Designing a minibinder for the ATPase HlyB

The target is HlyB, a type I secretion system ATPase from Pseudomonas syringae group genomosp. 3.

Target sequence: MNDSEIGTQAPENAPRIDTGLASLVMLARFHQVAASPEQLAHEFGSPDQSLSQDSLLLAARKLGLKAKAAKTTTERLDRTPLPAIAADNNGGFFIIARLDQGKALIHDPLAQRPEVVTFEALQARWTGQLLLIRSEAGTPGESSREALQK

Starting binder: SKEFIREIKKFKKLLKKKGIDPDEQSFYIFLYVVLKDLYEKNKLDFYKSPEEILKIVLEIVDEFKE

The two are predicted to dock like this:
Amino acid sequence: MNDSEIGTQAPENAPRIDTGLASLVMLARFHQVAASPEQLAHEFGSPDQSLSQDSLLLAARKLGLKAKAAKTTTERLDRTPLPAIAADNNGGFFIIARLDQGKALIHDPLAQRPEVVTFEALQARWTGQLLLIRSEAGTPGESSREALQK
Amino acid sequence: SKEFIREIKKFKKLLKKKGIDPDEQSFYIFLYVVLKDLYEKNKLDFYKSPEEILKIVLEIVDEFKE
């Protein structure tokens, strides 16, 4: 006897949050590029599954953003364009926004605010895999200024 | 949306009035985007102005740079 517990998570407990999609939409918004989470999930995802890393890269490119996967370390992040999407050890994604003196400011779409973490704490949750998301115009300032003028 | 773009422009003016380094403004704008999204998702009828969000952004940045 199959019931809703197997085919559908209890809606009252928690709607499913696709942290990769949420992170991408937030970065698109930062770059002032329109993004419909529903359309992206329909085109690049499946009803019961979060978008994979490859699907996130394809979705970003569909939005007109430059998107590239990279593997790096906490020590080399200062050479990396930020904000960027980071792959969590739990299979989800979060945003690394900024570094300062052995600390990182991150935003996890499941969190209630941006968080400050040590490099040690970041290394413990992060796979080292990064999705680099940038404006096609080459800089966020140029893309933002162009979008604001329209 | 047009309202979002207008709020970003106002937020940028507030950053300039506060003397925020131009090289840092992108970081402050990212924090604005995060906070705006969180408030929109958590309270459907709730609005925070760019001024109110700036105060929170400054607190976060101060904590981060401590």

All structures here are computed models, and every binding outcome is predicted from them rather than measured.

Problem. The starting binder is the first reference. Its terminal S1 has no steady target contact, and S26 in helix 2 grazes the target's F30. How does S1D with S26R rank?

Solution. It ranks better and becomes the reference. D1 rests against the target's A34, while R26 packs on the target's F30 and hydrogen-bonds to its L82 backbone. Arginine's reach plausibly helps, though either substitution could be responsible.

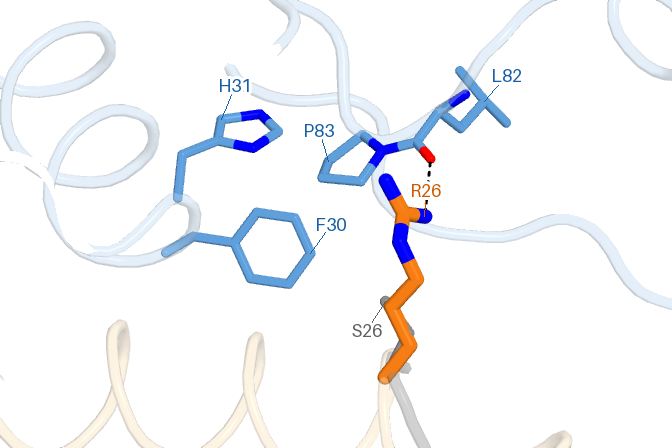
S26R beside target F30, H31, L82 and P83, with the old side chain gray, the new one orange and the target blue. Here and below, any dashes link polar atoms that lie close in one sampled model; the text follows the consensus of the predictions, so the two can differ.

Problem. Binder K12 in helix 1 brushes the target's Q32, and D37 in helix 2 touches its M26 and forms a salt bridge with its R29. What do K12R and D37Y do?

Solution. The mutant ranks far worse, and no reliable binding pose emerges. Replacing the small acid facing R29 with a bulky ring is the likelier cause, since K12R is conservative.

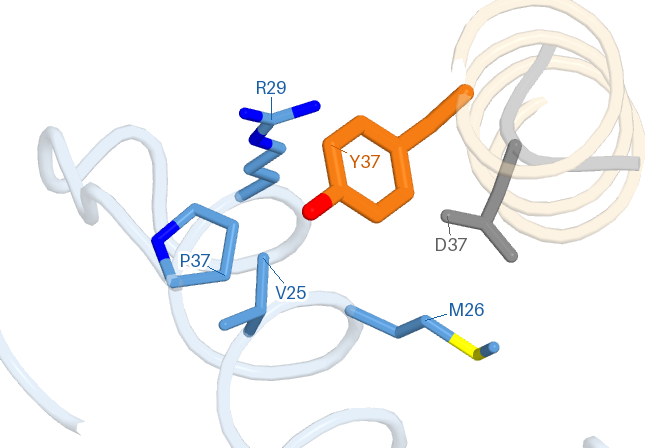
D37Y near target V25, M26 and R29.

Problem. Binder E40 and E63 (helix 3) pair with the target's R29 and R113, K41 bonds to its P109 backbone, and terminal E66 skims its K103. Where do E40Y, K41R, E63A and E66F leave the design?

Solution. It ranks far worse. Y40 and A63 hold no steady contact, R41 lies against target I17, and F66 covers target R98, D100, K103 and V116. The added packing apparently cannot offset the lost salt bridges and hydrogen bonds.

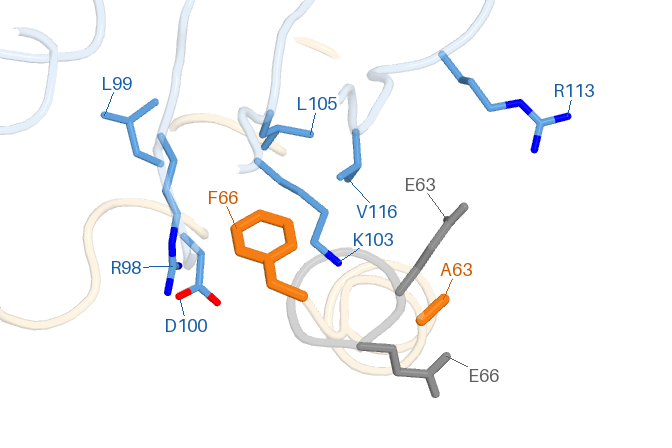
E66F and E63A with target R98, D100, K103, R113 and V116.

Problem. Binder F30 in helix 2 sits among the target's nonpolar L27, F30, P83, I95 and A97, while L58 in helix 3 has no steady partner. How does F30L with L58I fare?

Solution. This pair ranks far worse. The binder shifts, L30 keeps only the target's F30, and I58 stays off the target. Leucine may fill the patch less well, but I58 could also disturb the binder's own packing.

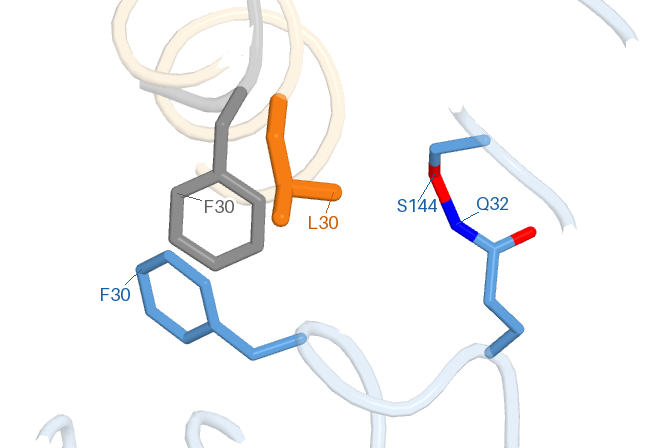
F30L in overlaid models, with target F30, Q32 and S144.

Problem. Binder F4 in helix 1 and D37 both meet the target's R29, and E51 has no steady contact. F64, in helix 3, lies across the target's strand residues R98 to D100, K103 to L105 and V116. What follows from F4L, D37Y, E51G and F64L?

Solution. The result ranks far worse. L4 loses R29, Y37 touches it without a salt bridge, and L64 covers less of the strands. G51, still off the target, may loosen its helix. Any of these could contribute.

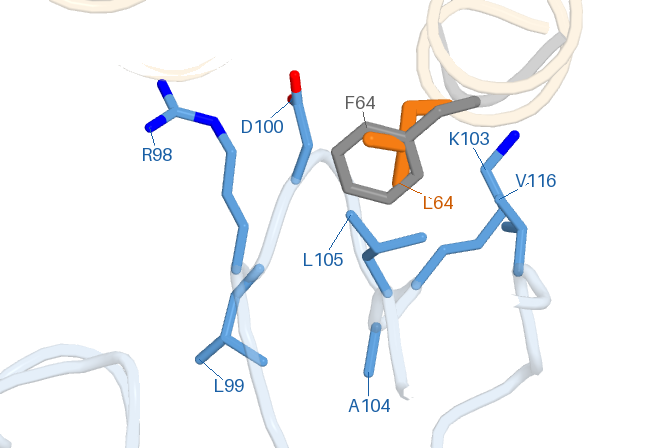
F64L against target R98 to D100, K103 to L105 and V116.

Problem. Late in helix 2, binder L38 contacts the target's H107 and Q112, and N42 hydrogen-bonds to Q112. What is the effect of L38I and N42K?

Solution. The ranking is about the same, so the reference stays. I38 and K42 keep those contacts, suggesting that a similar nonpolar side chain and another hydrogen-bond donor suffice.

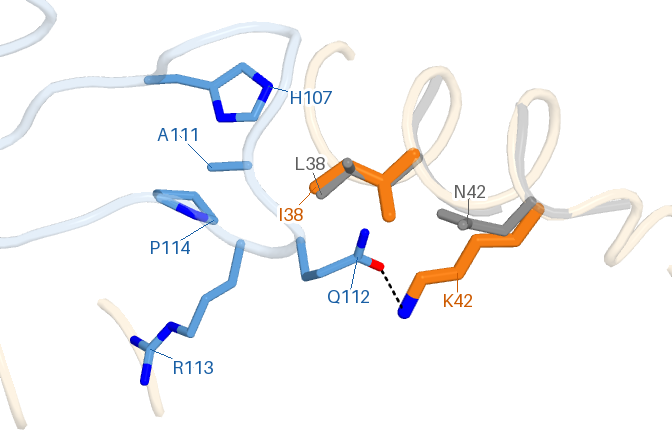
L38I and N42K near target H107 and Q112.

Problem. Binder I5 in helix 1 touches the target's Q32, V34 in helix 2 its H107 and P114, L38 its H107 and Q112, and E63 its R113. How does a mutant with I5V, V34Y, L38V and E63R compare?

Solution. It ranks far worse and has no dependable pose. Tyrosine may crowd position 34, and R63 would put a positive charge beside R113, but neither explanation is tested alone.

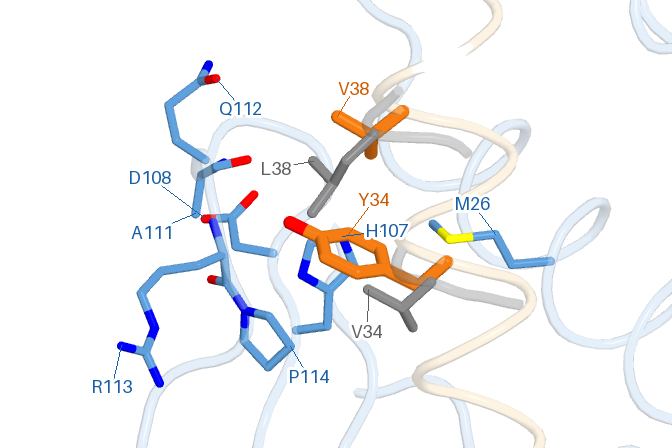
V34Y and L38V overlaid on the reference, near target M26, H107, Q112 and P114.

Problem. Binder R26 and K41 bond to the target's backbone at L82 and P109, F64 covers its strands, and E66 grazes its K103. What happens with R26E, K41R, F64Y and E66L?

Solution. The mutant ranks worse. E26 keeps target F30 but cannot donate arginine's hydrogen bond. R41 retains its bond and adds target I17, and L66 meets target L105. Y64 keeps only V116 among its old partners and bonds to target R113 and the P114 backbone, perhaps because its hydroxyl needs a polar partner.

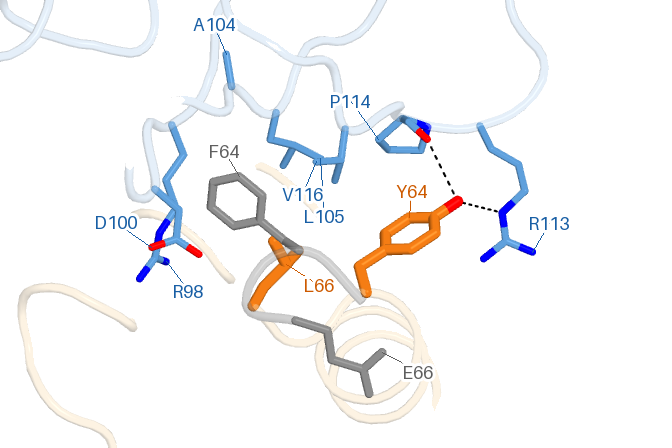
F64Y and E66L with target L105, R113, P114 and V116.

Problem. Binder F30 occupies the nonpolar patch, and E40 pairs with the target's R29. How do F30D and E40Y rank together?

Solution. They rank far worse, with the pose left uncertain. Burying a charge among nonpolar side chains is probably costly, and tyrosine cannot replace the salt bridge.

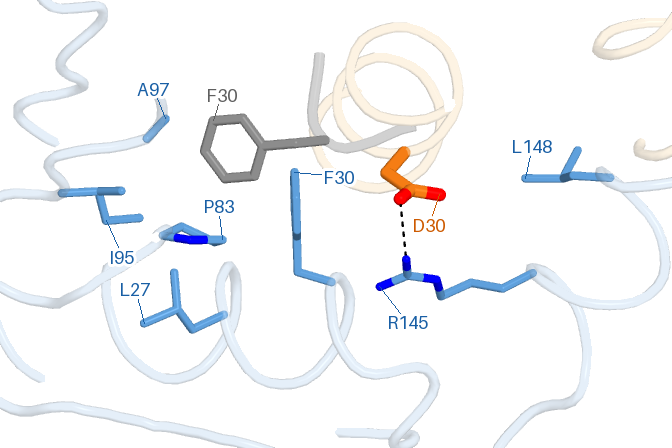
F30D among target L27, F30, P83, I95 and A97.

Problem. Besides covering the target's strands, binder F64 makes a backbone hydrogen bond with its K103, which E66 only brushes. What comes of F64H and E66A?

Solution. The design ranks far worse. H64 keeps just D100, L105 and V116 on the target and loses the bond. Since A66 brushes K103 much as before, the smaller, more polar ring is the likely cause.

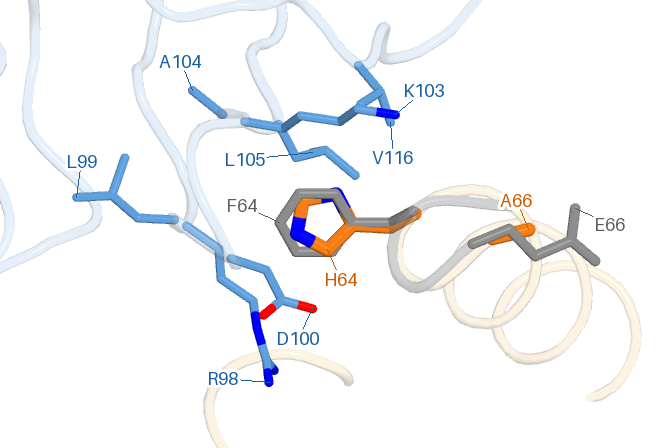
F64H and E66A near target D100, K103, L105 and V116.

Problem. Binder D1 and I5 touch the target's A34 and Q32, while V34 and L38 flank its H107. Where does the combination of D1A, I5M, V34F and L38K land?

Solution. It ranks far worse. A1 loses contact, M5 keeps Q32, F34 reaches target M26 and I95 but leaves P114, and K38 trades packing for bonds to the target's P109 and A111 backbone. The area around H107 may prefer moderately sized aliphatic residues.

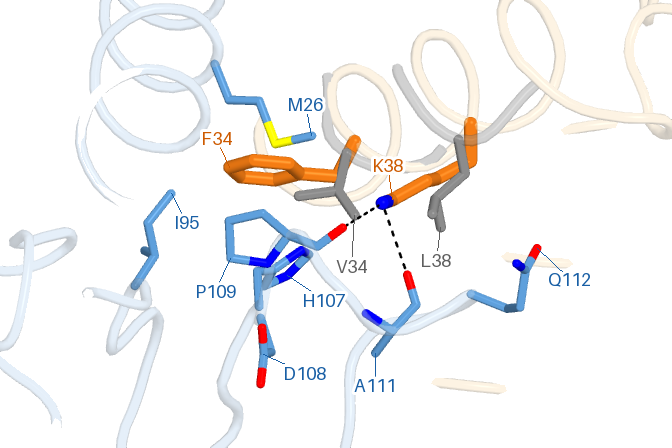
L38K and V34F with target M26, I95, H107, P109 and A111.

Problem. Binder R26 contacts the target's F30 and L82, and V33 in helix 2 nestles against its M26, R29 and F30. What do R26I and V33H bring?

Solution. The mutant ranks far worse. The binder moves, both new residues touch only the target's F30, and helix 1 loses its contacts with R29 and Q32. Isoleucine cannot make the L82 bond, and histidine may be too large or polar for valine's place.

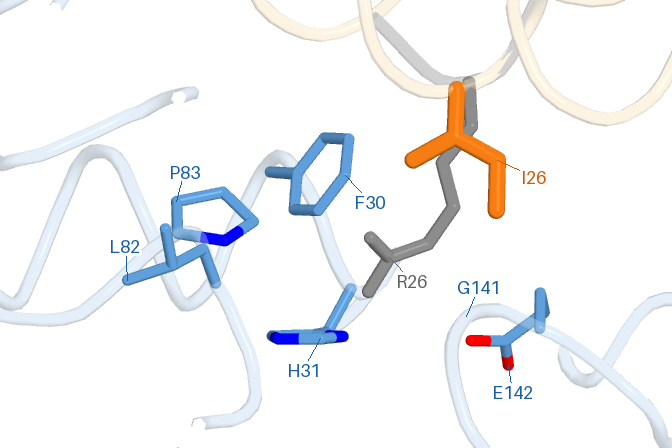
R26I beside target F30, L82 and P83.

Problem. Binder R6 and P22, in helices 1 and 2, have no steady target contacts. L38 touches the target's H107 and Q112, and E66 skims its K103. How does R6K, P22E, L38I and E66S compare?

Solution. The ranking hardly moves, and the reference is kept. K6 and E22 remain off the target, I38 adds target R113, and S66 gains a backbone bond with K103. Binder D23 also pairs with target R98. Added contacts evidently do not guarantee a gain.

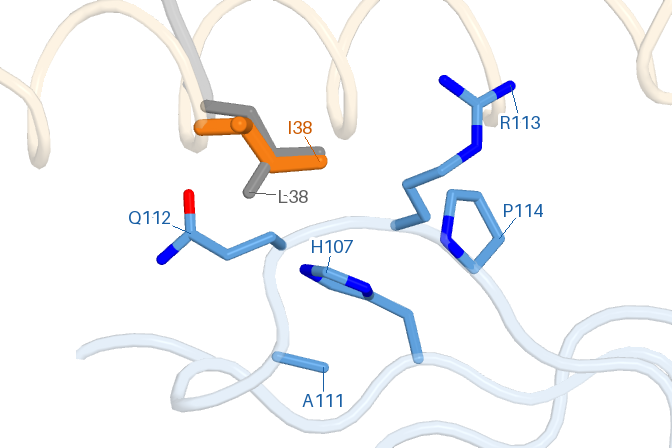
L38I near target H107, Q112 and R113.

Problem. Binder F27 in helix 2 rests on the target's R98 and L105. In helix 3, E63 pairs with target R113, F64 covers the strands, and K65 grazes target D100 and K103. What results from F27L, E63P, F64Y and K65Q?

Solution. This mutant ranks worse. L27 keeps only R98, and P63, Y64 and Q65 all lack steady contact. Proline may distort the helix end, adding to tyrosine's apparently poor fit.

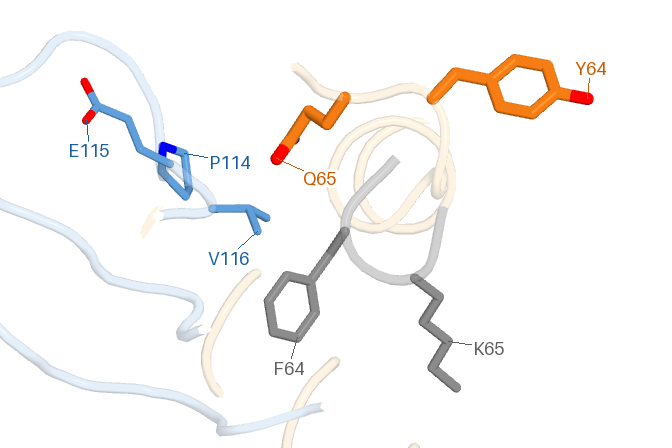
F64Y and K65Q in overlaid models, with target P114, E115 and V116.

Problem. Binder I29 in helix 2 touches the target's F30, binder F30 fills the nonpolar patch, and K41 and N42 bond to target P109 and Q112. How do I29T, F30L, K41Q and N42K fare?

Solution. They rank about level with the reference, which stays. T29 keeps its contact, and L30 holds target F30, P83 and A97. Q41 and K42 make no steady contact and the E40 salt bridge disappears, so those polar links seem dispensable here. Leucine can evidently serve at 30, so F30L alone does not explain its poor showing with L58I.

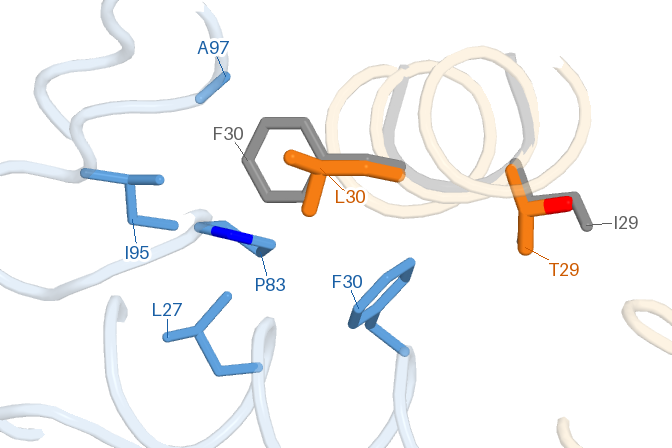
F30L and I29T with target L27, F30, P83, I95 and A97.

Problem. Binder I5 touches the target's Q32, K12 brushes that same residue, V34 meets its H107 and P114, and E66 skims its K103. What is the outcome of I5F, K12R, V34I and E66S?

Solution. The mutant ranks better and becomes the reference. F5 spreads over the target's R29, Q32, V33 and A34, R12 makes only glancing contact, and I34 keeps valine's partners. S66 bonds with K103 and binder D23 pairs with R98, but both also occur in an earlier mutant that ranks level. The broad ring at 5 is thus a plausible, unproven source of the gain.

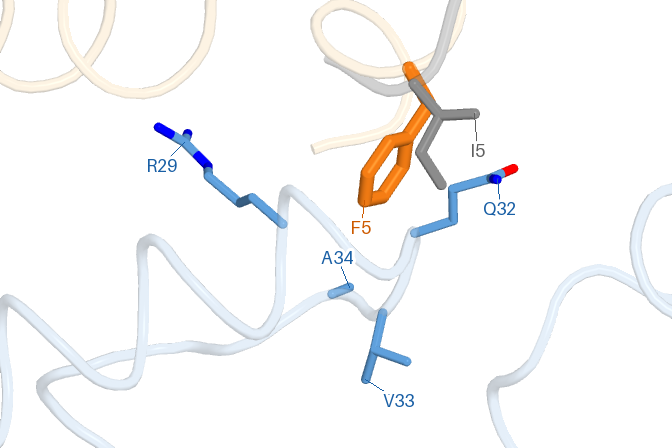
I5F against target R29, Q32, V33 and A34.

The best design carries S1D, I5F, K12R, S26R, V34I and E66S. It ranks far better than the start, and its interface is predicted with confidence.

Final binder: DKEFFREIKKFRKLLKKKGIDPDEQRFYIFLYVILKDLYEKNKLDFYKSPEEILKIVLEIVDEFKS

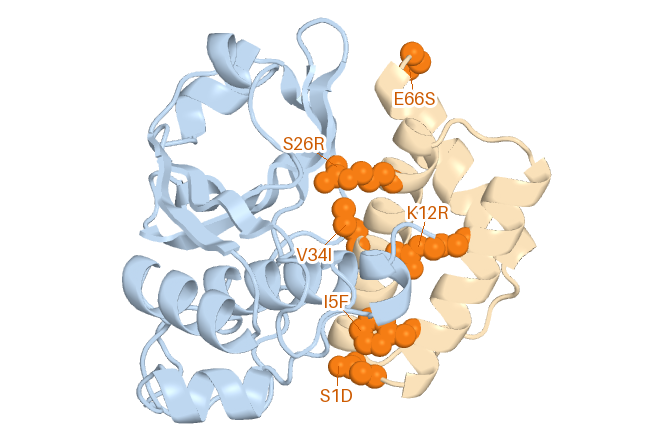
The whole final complex, with the target pale blue, the binder pale orange and the changed side chains as orange spheres.

The predictions favor a binder with two nonpolar anchors. Position 30 needs phenylalanine, or in some settings leucine, for the patch around the target's F30, P83 and A97. Position 64 prefers phenylalanine on the strands around target L105, as every mutant with leucine, histidine or tyrosine there ranks worse. Between them, the models favor keeping binder F27 and aliphatic residues at 33, 34 and 38.

At the edges, the predictions favor aromatic rings at binder positions 4 and 5 near the target's R29 and Q32, arginine at 26 for its L82 backbone, and acids facing its arginines: D1, D37 and E40 near R29, and D23 and E24 near R98. They disfavor a charge at 30, rings at 33, 34, 37 or 40, and replacing E63, although each of these is seen only alongside other substitutions.